Side-chain changes in a minibinder against a Hyphomicrobium protein

The target is a transcription activator effector binding protein from Hyphomicrobium. Its site combines a strand near the N-terminus with other strands and loops, including a stretch near the C-terminus, and presents both nonpolar side chains and arginines.

Target sequence: MDNPHSILLYLRPTRLIYVRARGCYVDMIPKAWNRLFQLLDANGLYASLGRGYGLAHDNPLVVGPQNCRYDACVEIRSGLEERSLRAFGITTLQGGAYARRRLSGSYDHMRSAVQDVYSEFTPLPGLCFDENRPVVSIYVDNPNCFAERDLRSDICVPVIADDESIHPRLAVSA

Starting minibinder, 79 residues: MSRYAAVFLGGKIVYIEIDDDDDANAAVALAFALDPDLLTPEEREIIAEFLRKFFRGEDLTDEDLEAVERVGEAAQRRQ

Here is the predicted structure of the unmutated complex.
């Protein structure tokens, strides 16, 4: 691996339920996940959990740290009854190209890593940060477990390229 | 067990993980690996539109993946 952001990954659009927190990511991520877990338990959704996702929508360097939106999300995979989802936001993970940073479970806190991405991301050649999509955390472990040292996750930075950077020789001409 | 395809993007080697649960990454790797000089104009447009969707955050449908695979098969037969 020449660069921690040299791995490209397609993320398929995925239907999610979520709760949103606003504020500094370091402070709000645990609160959002605790609230999500409480609602899942209260609505009997424990057996229907798919993978956990975190969506960080805002660059704190642009909007200020206290104005950032974070969604703690879980994939819904089965035909769940609509009434059990009323307590949640519903969204679709935006698909497309992401540059993946794999976090070591014992070394990284998801909260800190999300905060640092906006100041530390180095664009890959021909790619830049896609400001129209959130930074995505993919939790490898069960979202019901929130022990910081035990969580493993991928941080996926949305990337975009213009047509010339992708395939200068694929452009169709007459 | 993860496998990677190496592709050139902007003059640098970039890796795509191709053995996750979603075969879209294999189709993306194939799309990068195809030599545009060995494709028909129609095939080039299919690959260009596919990669445009990939980078622009649009959905890659099963039909999109199949189209890339058919281009790859046709190109292989011409070699």
């Amino acid at each position: 691996m020449d660069n921690p952001h040299s791995i490209l990954l397609y993320l398929r659009p995925t239907r999610l339920i979520y709760v949103r927190a606003r504020g500094c990511y370091v402070d709000m991520i645990p609160k959002a996940w605790n609230r999500l877990f409480q609602l899942l338990d209260a609505n009997g959704l424990y057996a229907s959990l798919g993978r956990g996702y975190g969506l960080a929508h805002d660059n704190p360097l642009v909007v200020g740290p206290q104005n950032c939106r974070y969604d703690a999300c879980v994939e819904i995979r089965s035909g769940l009854e609509e009434r059990s989802l009323r307590a949640f936001g519903i969204t679709t993970l935006q698909g497309g190209a992401y540059a993946r940073r794999r976090l070591s479970g014992s070394y990284d806190h998801m909260r800190s890593a999300v905060q640092d991405v906006y100041s530390e991301f180095t664009p890959l050649p021909g790619l830049c940060f896609d400001e129209n999509r959130p930074v995505v955390s993919i939790y490898v472990d069960n979202p019901n477990c929130f022990a910081e040292r035990d969580l493993r996750s991928d941080i996926c930075v949305p990337v975009i390229a213009d047509d010339e950077s992708i395939h200068p020789r694929l452009a169709v001409s007459a | 067990m993860s496998r990677y395809a190496a592709v050139f993007l902007g003059g640098k080697i970039v890796y795509i993980e191709i053995d996750d649960d979603d075969d879209a990454n294999a189709a993306v790797a194939l799309a990068f690996a195809l030599d545009p000089d060995l494709l028909t104009p129609e095939e080039r447009e299919i690959i260009a539109e596919f990669l445009r969707k990939f980078f622009r955050g649009e959905d890659l449908t099963d039909e999109d993946l199949e189209a890339v695979e058919r281009v790859g098969e046709a190109a292989q037969r011409r070699q």

All structures and outcomes here are computed predictions, not measurements. Each variant is built on the best design so far, called the baseline, and compared with it. At the start, the binder's second strand pairs with the backbone of target S6 and L8, while F54 and F55 in its second helix rest on a largely nonpolar surface.

Under Y to R at position 4, G to N at position 10 and L to F at position 65, predicted affinity hardly moves. In the first strand, R4 gives up the tyrosine's contacts with target I7 and R100. Loop residue N10 reaches target G126 and S165, and F65 in the third helix meets target Y10. Gains may offset losses, although the pose also shifts. The baseline stands.

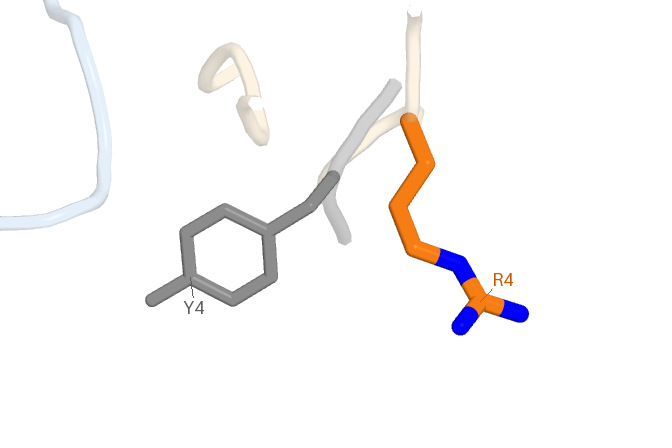
Y to R at position 4, with the old binder overlaid on the new pose, the old side chain gray, the new one orange, and no target residue (blue in other close-ups) near enough to draw. In every panel, a dashed line is a polar contact in that particular model; only those that persist from model to model count as bonds in the text.

With L to Q at position 9, D to S at position 37 and F to A at position 54, the binder is expected to grip far more loosely than the baseline. No reliable pose emerges. Previously, L9 touched target L127, D37 paired with target R169, and F54 lay against target L8, L9, Y10 and A97. Losing that broad ring is a plausible cause, though not an isolated one.

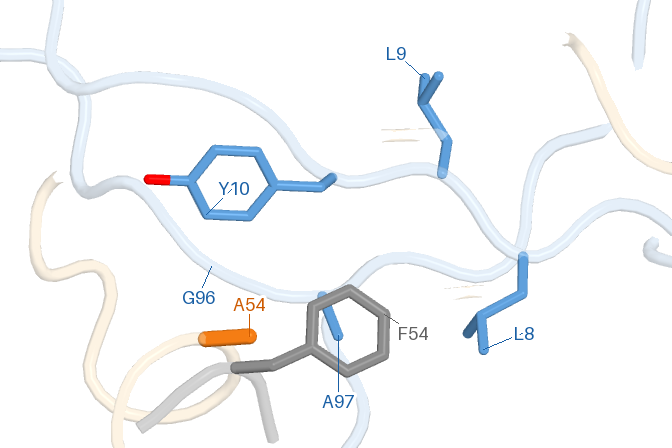
F to A at position 54, beside target L8, L9, Y10 and A97.

Changing P to K at position 36, F to N at position 55 and D to P at position 59 appears to impair predicted binding severely, leaving the binder's placement uncertain. In the baseline, P36 and D59 touch target L170 and P13 respectively, and F55 sits among target L8, L127, A161 and I166. A polar amide probably suits that greasy patch poorly.

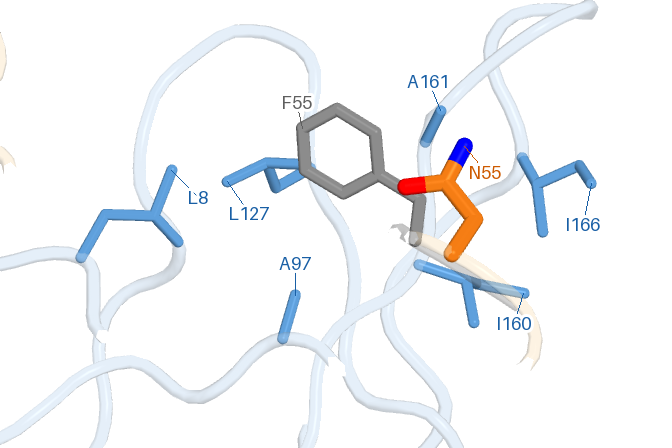
F to N at position 55, among target L8, L127, A161 and I166.

For K to I at position 12, R to I at position 44 and G to L at position 57, the predicted direction of binding is downward. Position 12 trades target P125 for L124, I44 has no stable partner, and L57 leans on target R133. Elsewhere, binder D22 loses its salt bridge to target R12 and binder L9 leaves target L127, losses the new packing apparently cannot repay.

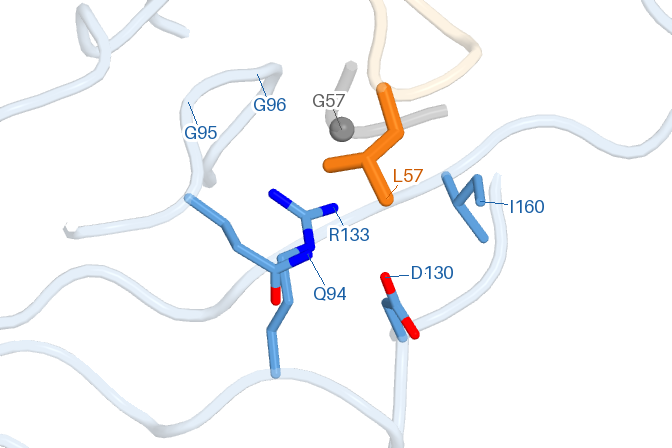
G to L at position 57, near target G95, G96 and R133.

Given Y to V at position 15 and R to N at position 52, modelled binding drops. The pose shifts, V15 lacks the backbone hydrogen bonds to target S6 and L8, and neutral N52 cannot keep the salt bridge to target D163. Valine has the same backbone groups as tyrosine, so the lost pairing presumably reflects how the strand now sits.

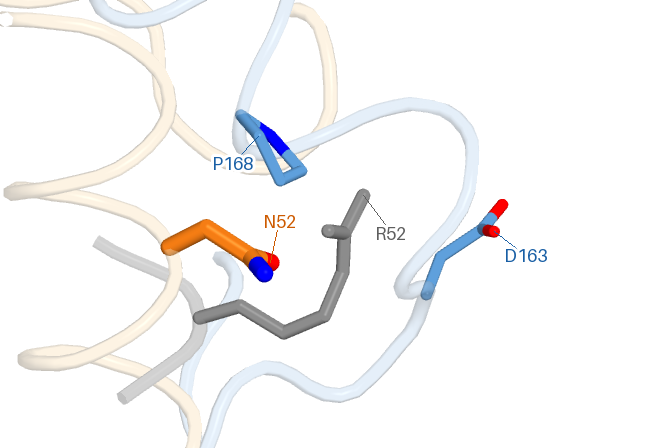
R to N at position 52, with target D163 and P168.

Should G to N at position 10 be made alone, recognition is predicted to continue essentially unaltered. The glycine grazed target P125, and the asparagine only brushes target G126 and I166. The binder shifts and loses contacts with target R169 and L170 at no evident cost. The starting design remains the baseline.

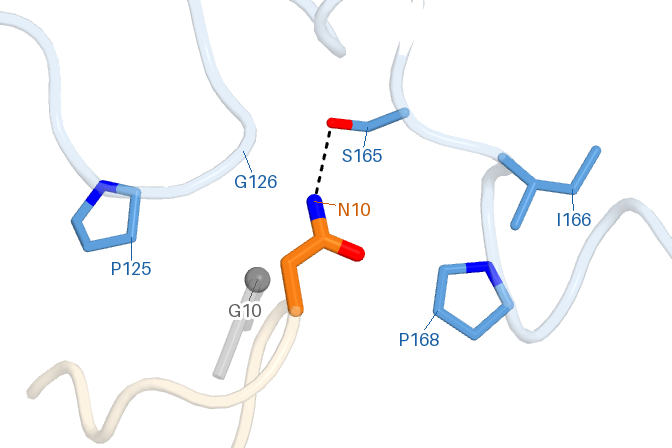
G to N at position 10, near target P125, G126 and I166.

Under N to W at position 25 and R to W at position 44, computed affinity moves sharply downward, and no dependable pose remains. N25, in the first helix, had rested against target Y10 and hydrogen-bonded to its backbone, whereas R44 only skimmed target R169 and L170. A bulky indole may not fit where the small amide did, but either change could be responsible.

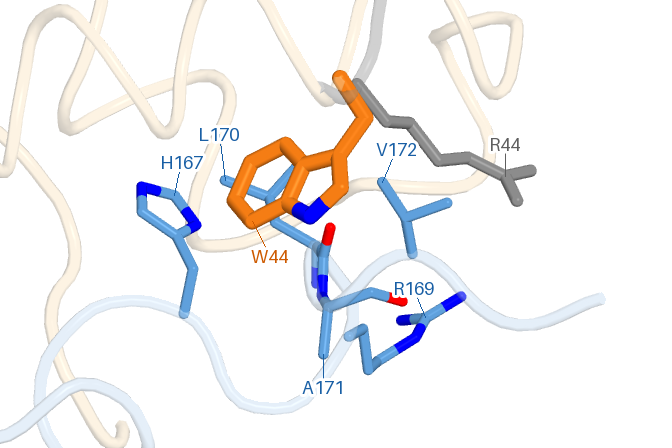
R to W at position 44, overlaid on the earlier pose near target R169, L170 and V172.

Once A to N at position 33 is made, the binder is predicted to grip more tightly, and this variant becomes the baseline. Neither residue holds a steady target contact from this spot in the first helix, so the effect seems indirect. Binder I16 now meets target L8, and the backbones of binder F32 and E58 hydrogen-bond to target H167 and Y10 respectively.

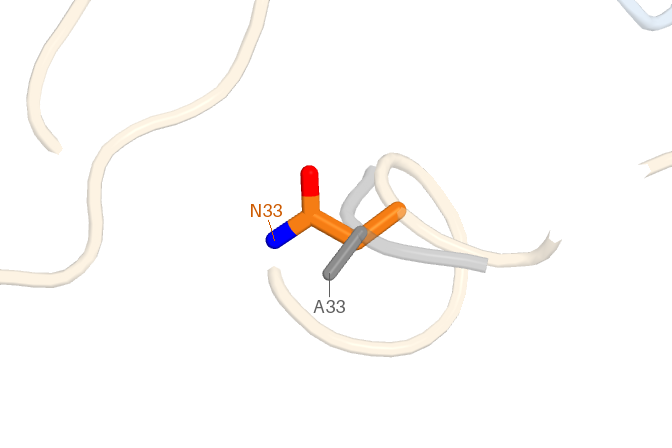
A to N at position 33, with no target residue close enough to draw.

Changing F to I at position 54 and F to D at position 55 appears to weaken modelled binding greatly. The variant has no trustworthy pose. In this baseline, F54 covers target L8, L9, Y10 and A97, and F55 touches target A97, L127 and I166. Branched isoleucine may fill the ring's space poorly, and burying aspartate's charge is likely to be costly.

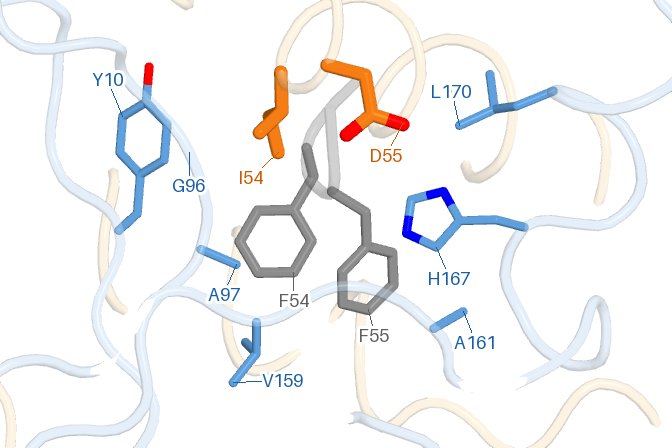
F to I at position 54 and F to D at position 55, with target Y10, A97, V159 and A161.

For Y to Q at position 4, predicted binding heads downward. Tyrosine lay against target I7 and hydrogen-bonded to target R100, while glutamine scarcely reaches the former. A salt bridge from binder D35 to target R169 also disappears. This single change suggests that the ring supplies packing a flexible amide cannot.

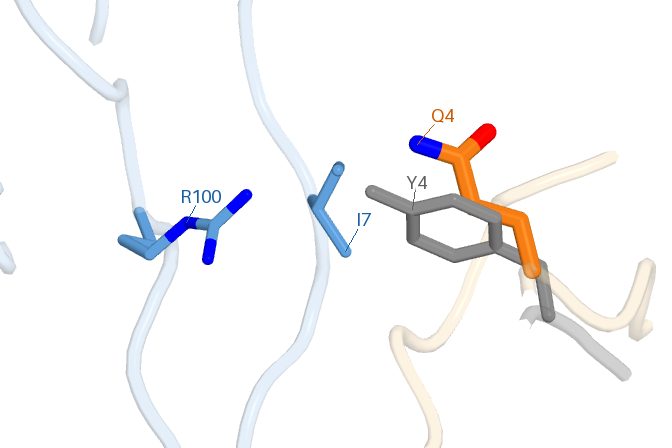
Y to Q at position 4, beside target I7 and R100.

Given G to F at position 10, I to L at position 16 and L to A at position 60, computed binding drops steeply, and the binder cannot be placed with confidence. I16 had touched target L8, while L60 lay against target Y10 and made backbone hydrogen bonds to target Y10 and R12. Lost packing there, or crowding of target P125 by the new ring, could explain the fall.

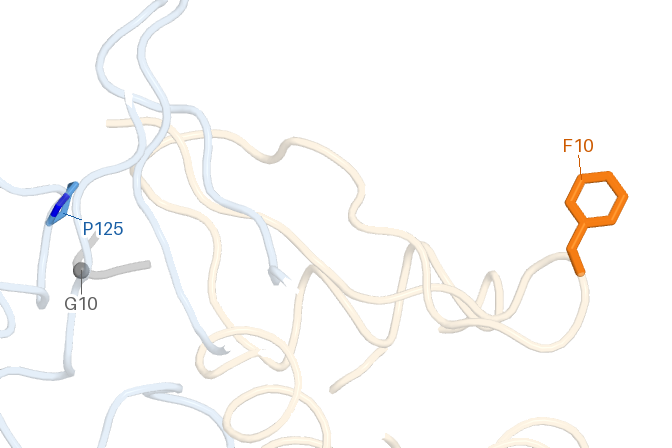
G to F at position 10, overlaid on the earlier pose beside target P125.

Should G to N at position 10, F to L at position 55 and R to S at position 56 be made, recognition is expected to improve. All three are carried forward. N10 now settles against target P125 and G126. L55 keeps contact with target I166 and gains a backbone hydrogen bond to target A161, while S56, replacing an unengaged arginine, grazes target I160. Leucine plausibly preserves the nonpolar character that asparagine and aspartate lacked, but the credit cannot be divided.

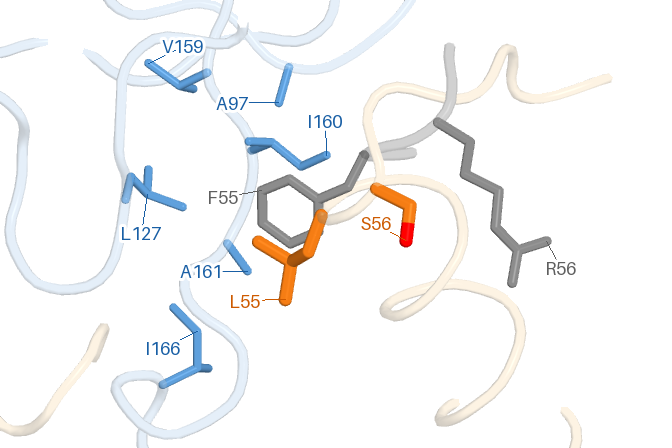
F to L at position 55 and R to S at position 56, with target I160, A161 and I166.

Under Y to Q at position 4, N to E at position 33 and D to W at position 37, predicted affinity moves far downward. Q4 still touches target I7, E33 loses a backbone hydrogen bond that N33 now makes to target R169, and W37 finds no partner. The pose shifts, breaking the salt bridge between binder E17 and target R102. Q4 was unfavorable alone and may contribute again.

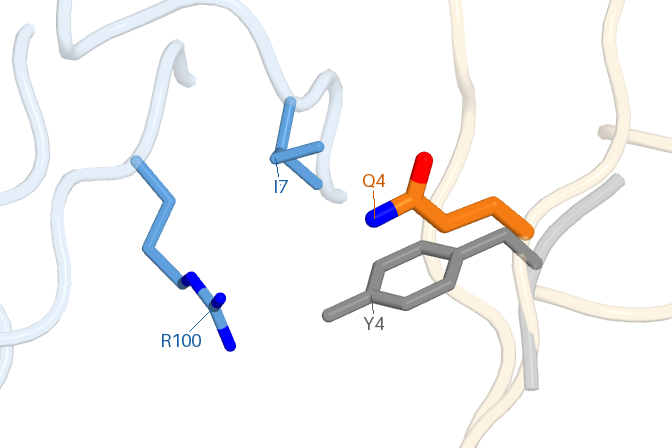
Y to Q at position 4, shown with target I7 and R100.

Once L to F at position 65 and V to I at position 71 are made, the modelled grip is tighter, and both join the baseline. L65 barely reached target R12, whereas F65 lies against target Y10. Position 71 stays out of steady contact. Aromatic packing may outweigh a lost salt bridge between binder D23 and target R12, although F65 is never tested alone and earlier made the same contact without a net gain.

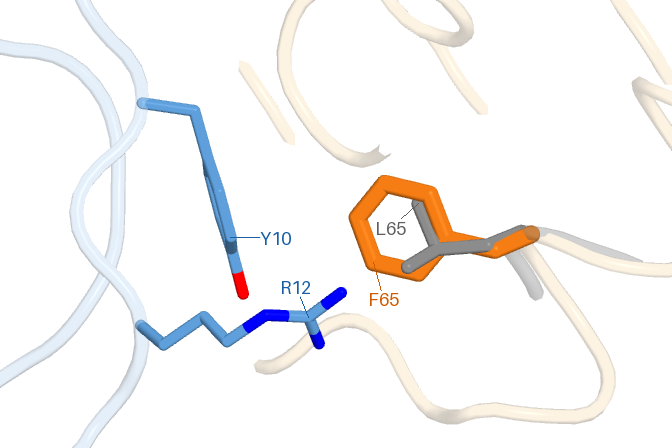
L to F at position 65, beside target Y10 and R12.

Changing K to E at position 12 appears to have little effect on predicted binding, and the baseline stays. Both side chains rest on target P125, suggesting that this contact depends on their carbon stems more than their charge.

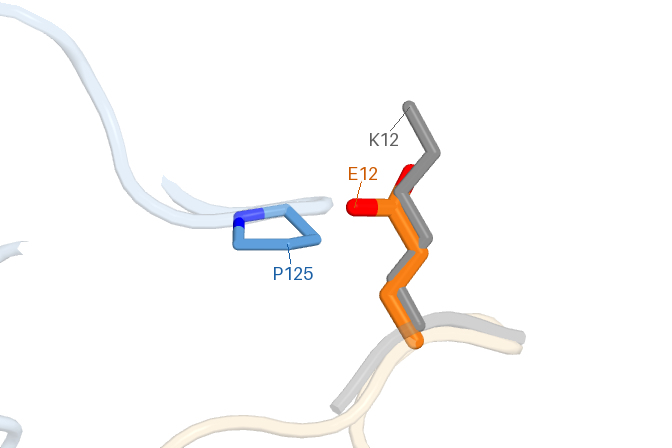
K to E at position 12, beside target P125.

For S to E at position 2, E to G at position 17 and N to L at position 33, predicted binding has no clear direction, and the changes are not kept. G17 retains the backbone hydrogen bond to target L8, while E2 takes over the salt bridges to target R100 and R102, probably compensating for the lost glutamate. L33 gives up only a glancing contact with target R169.

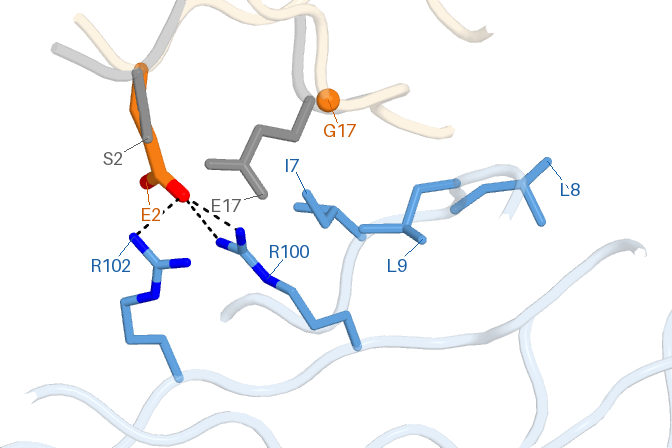
E to G at position 17 and S to E at position 2, with target L8, R100 and R102.

The best design overall carries N10, N33, L55, S56, F65 and I71. It is predicted to bind far better than the start, with a confidently modelled interface.

Final sequence: MSRYAAVFLNGKIVYIEIDDDDDANAAVALAFNLDPDLLTPEEREIIAEFLRKFLSGEDLTDEDFEAVERIGEAAQRRQ

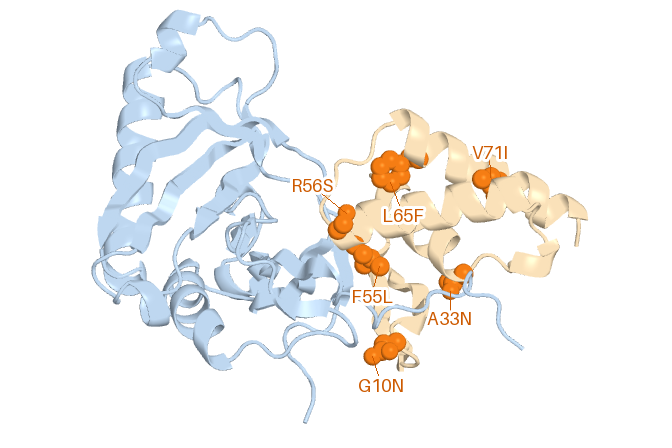
The final complex, with the target pale blue, the binder pale orange and side chains that differ from the start as orange spheres.

The predictions favor a binder that pairs its second strand with the backbone of target L8, through positions 15 and 17, and surrounds that pairing with nonpolar packing. They favor an aromatic ring at position 54 against target L8, Y10 and A97, a hydrophobic residue such as leucine at 55 against target I166, and tyrosine at 4 against target I7. Target Y10 is enclosed by binder A24, N25, L60 and F65, while binder P36, L39 and I47 cover target L170. Acidic side chains suit the target's arginines, with position 22 facing R12 and either 17 or 2 facing R100 and R102.

Binder position 12 accepts either charge, and asparagine is preferred to alanine at 33 for reasons the contacts leave unclear. The predictions argue against glutamine at 4. Less certainly, because these changes came in combinations, they also argue against removing the ring at 54, placing polar or charged residues at 55, adding large rings at 10 or 25, and trimming the leucine at 60.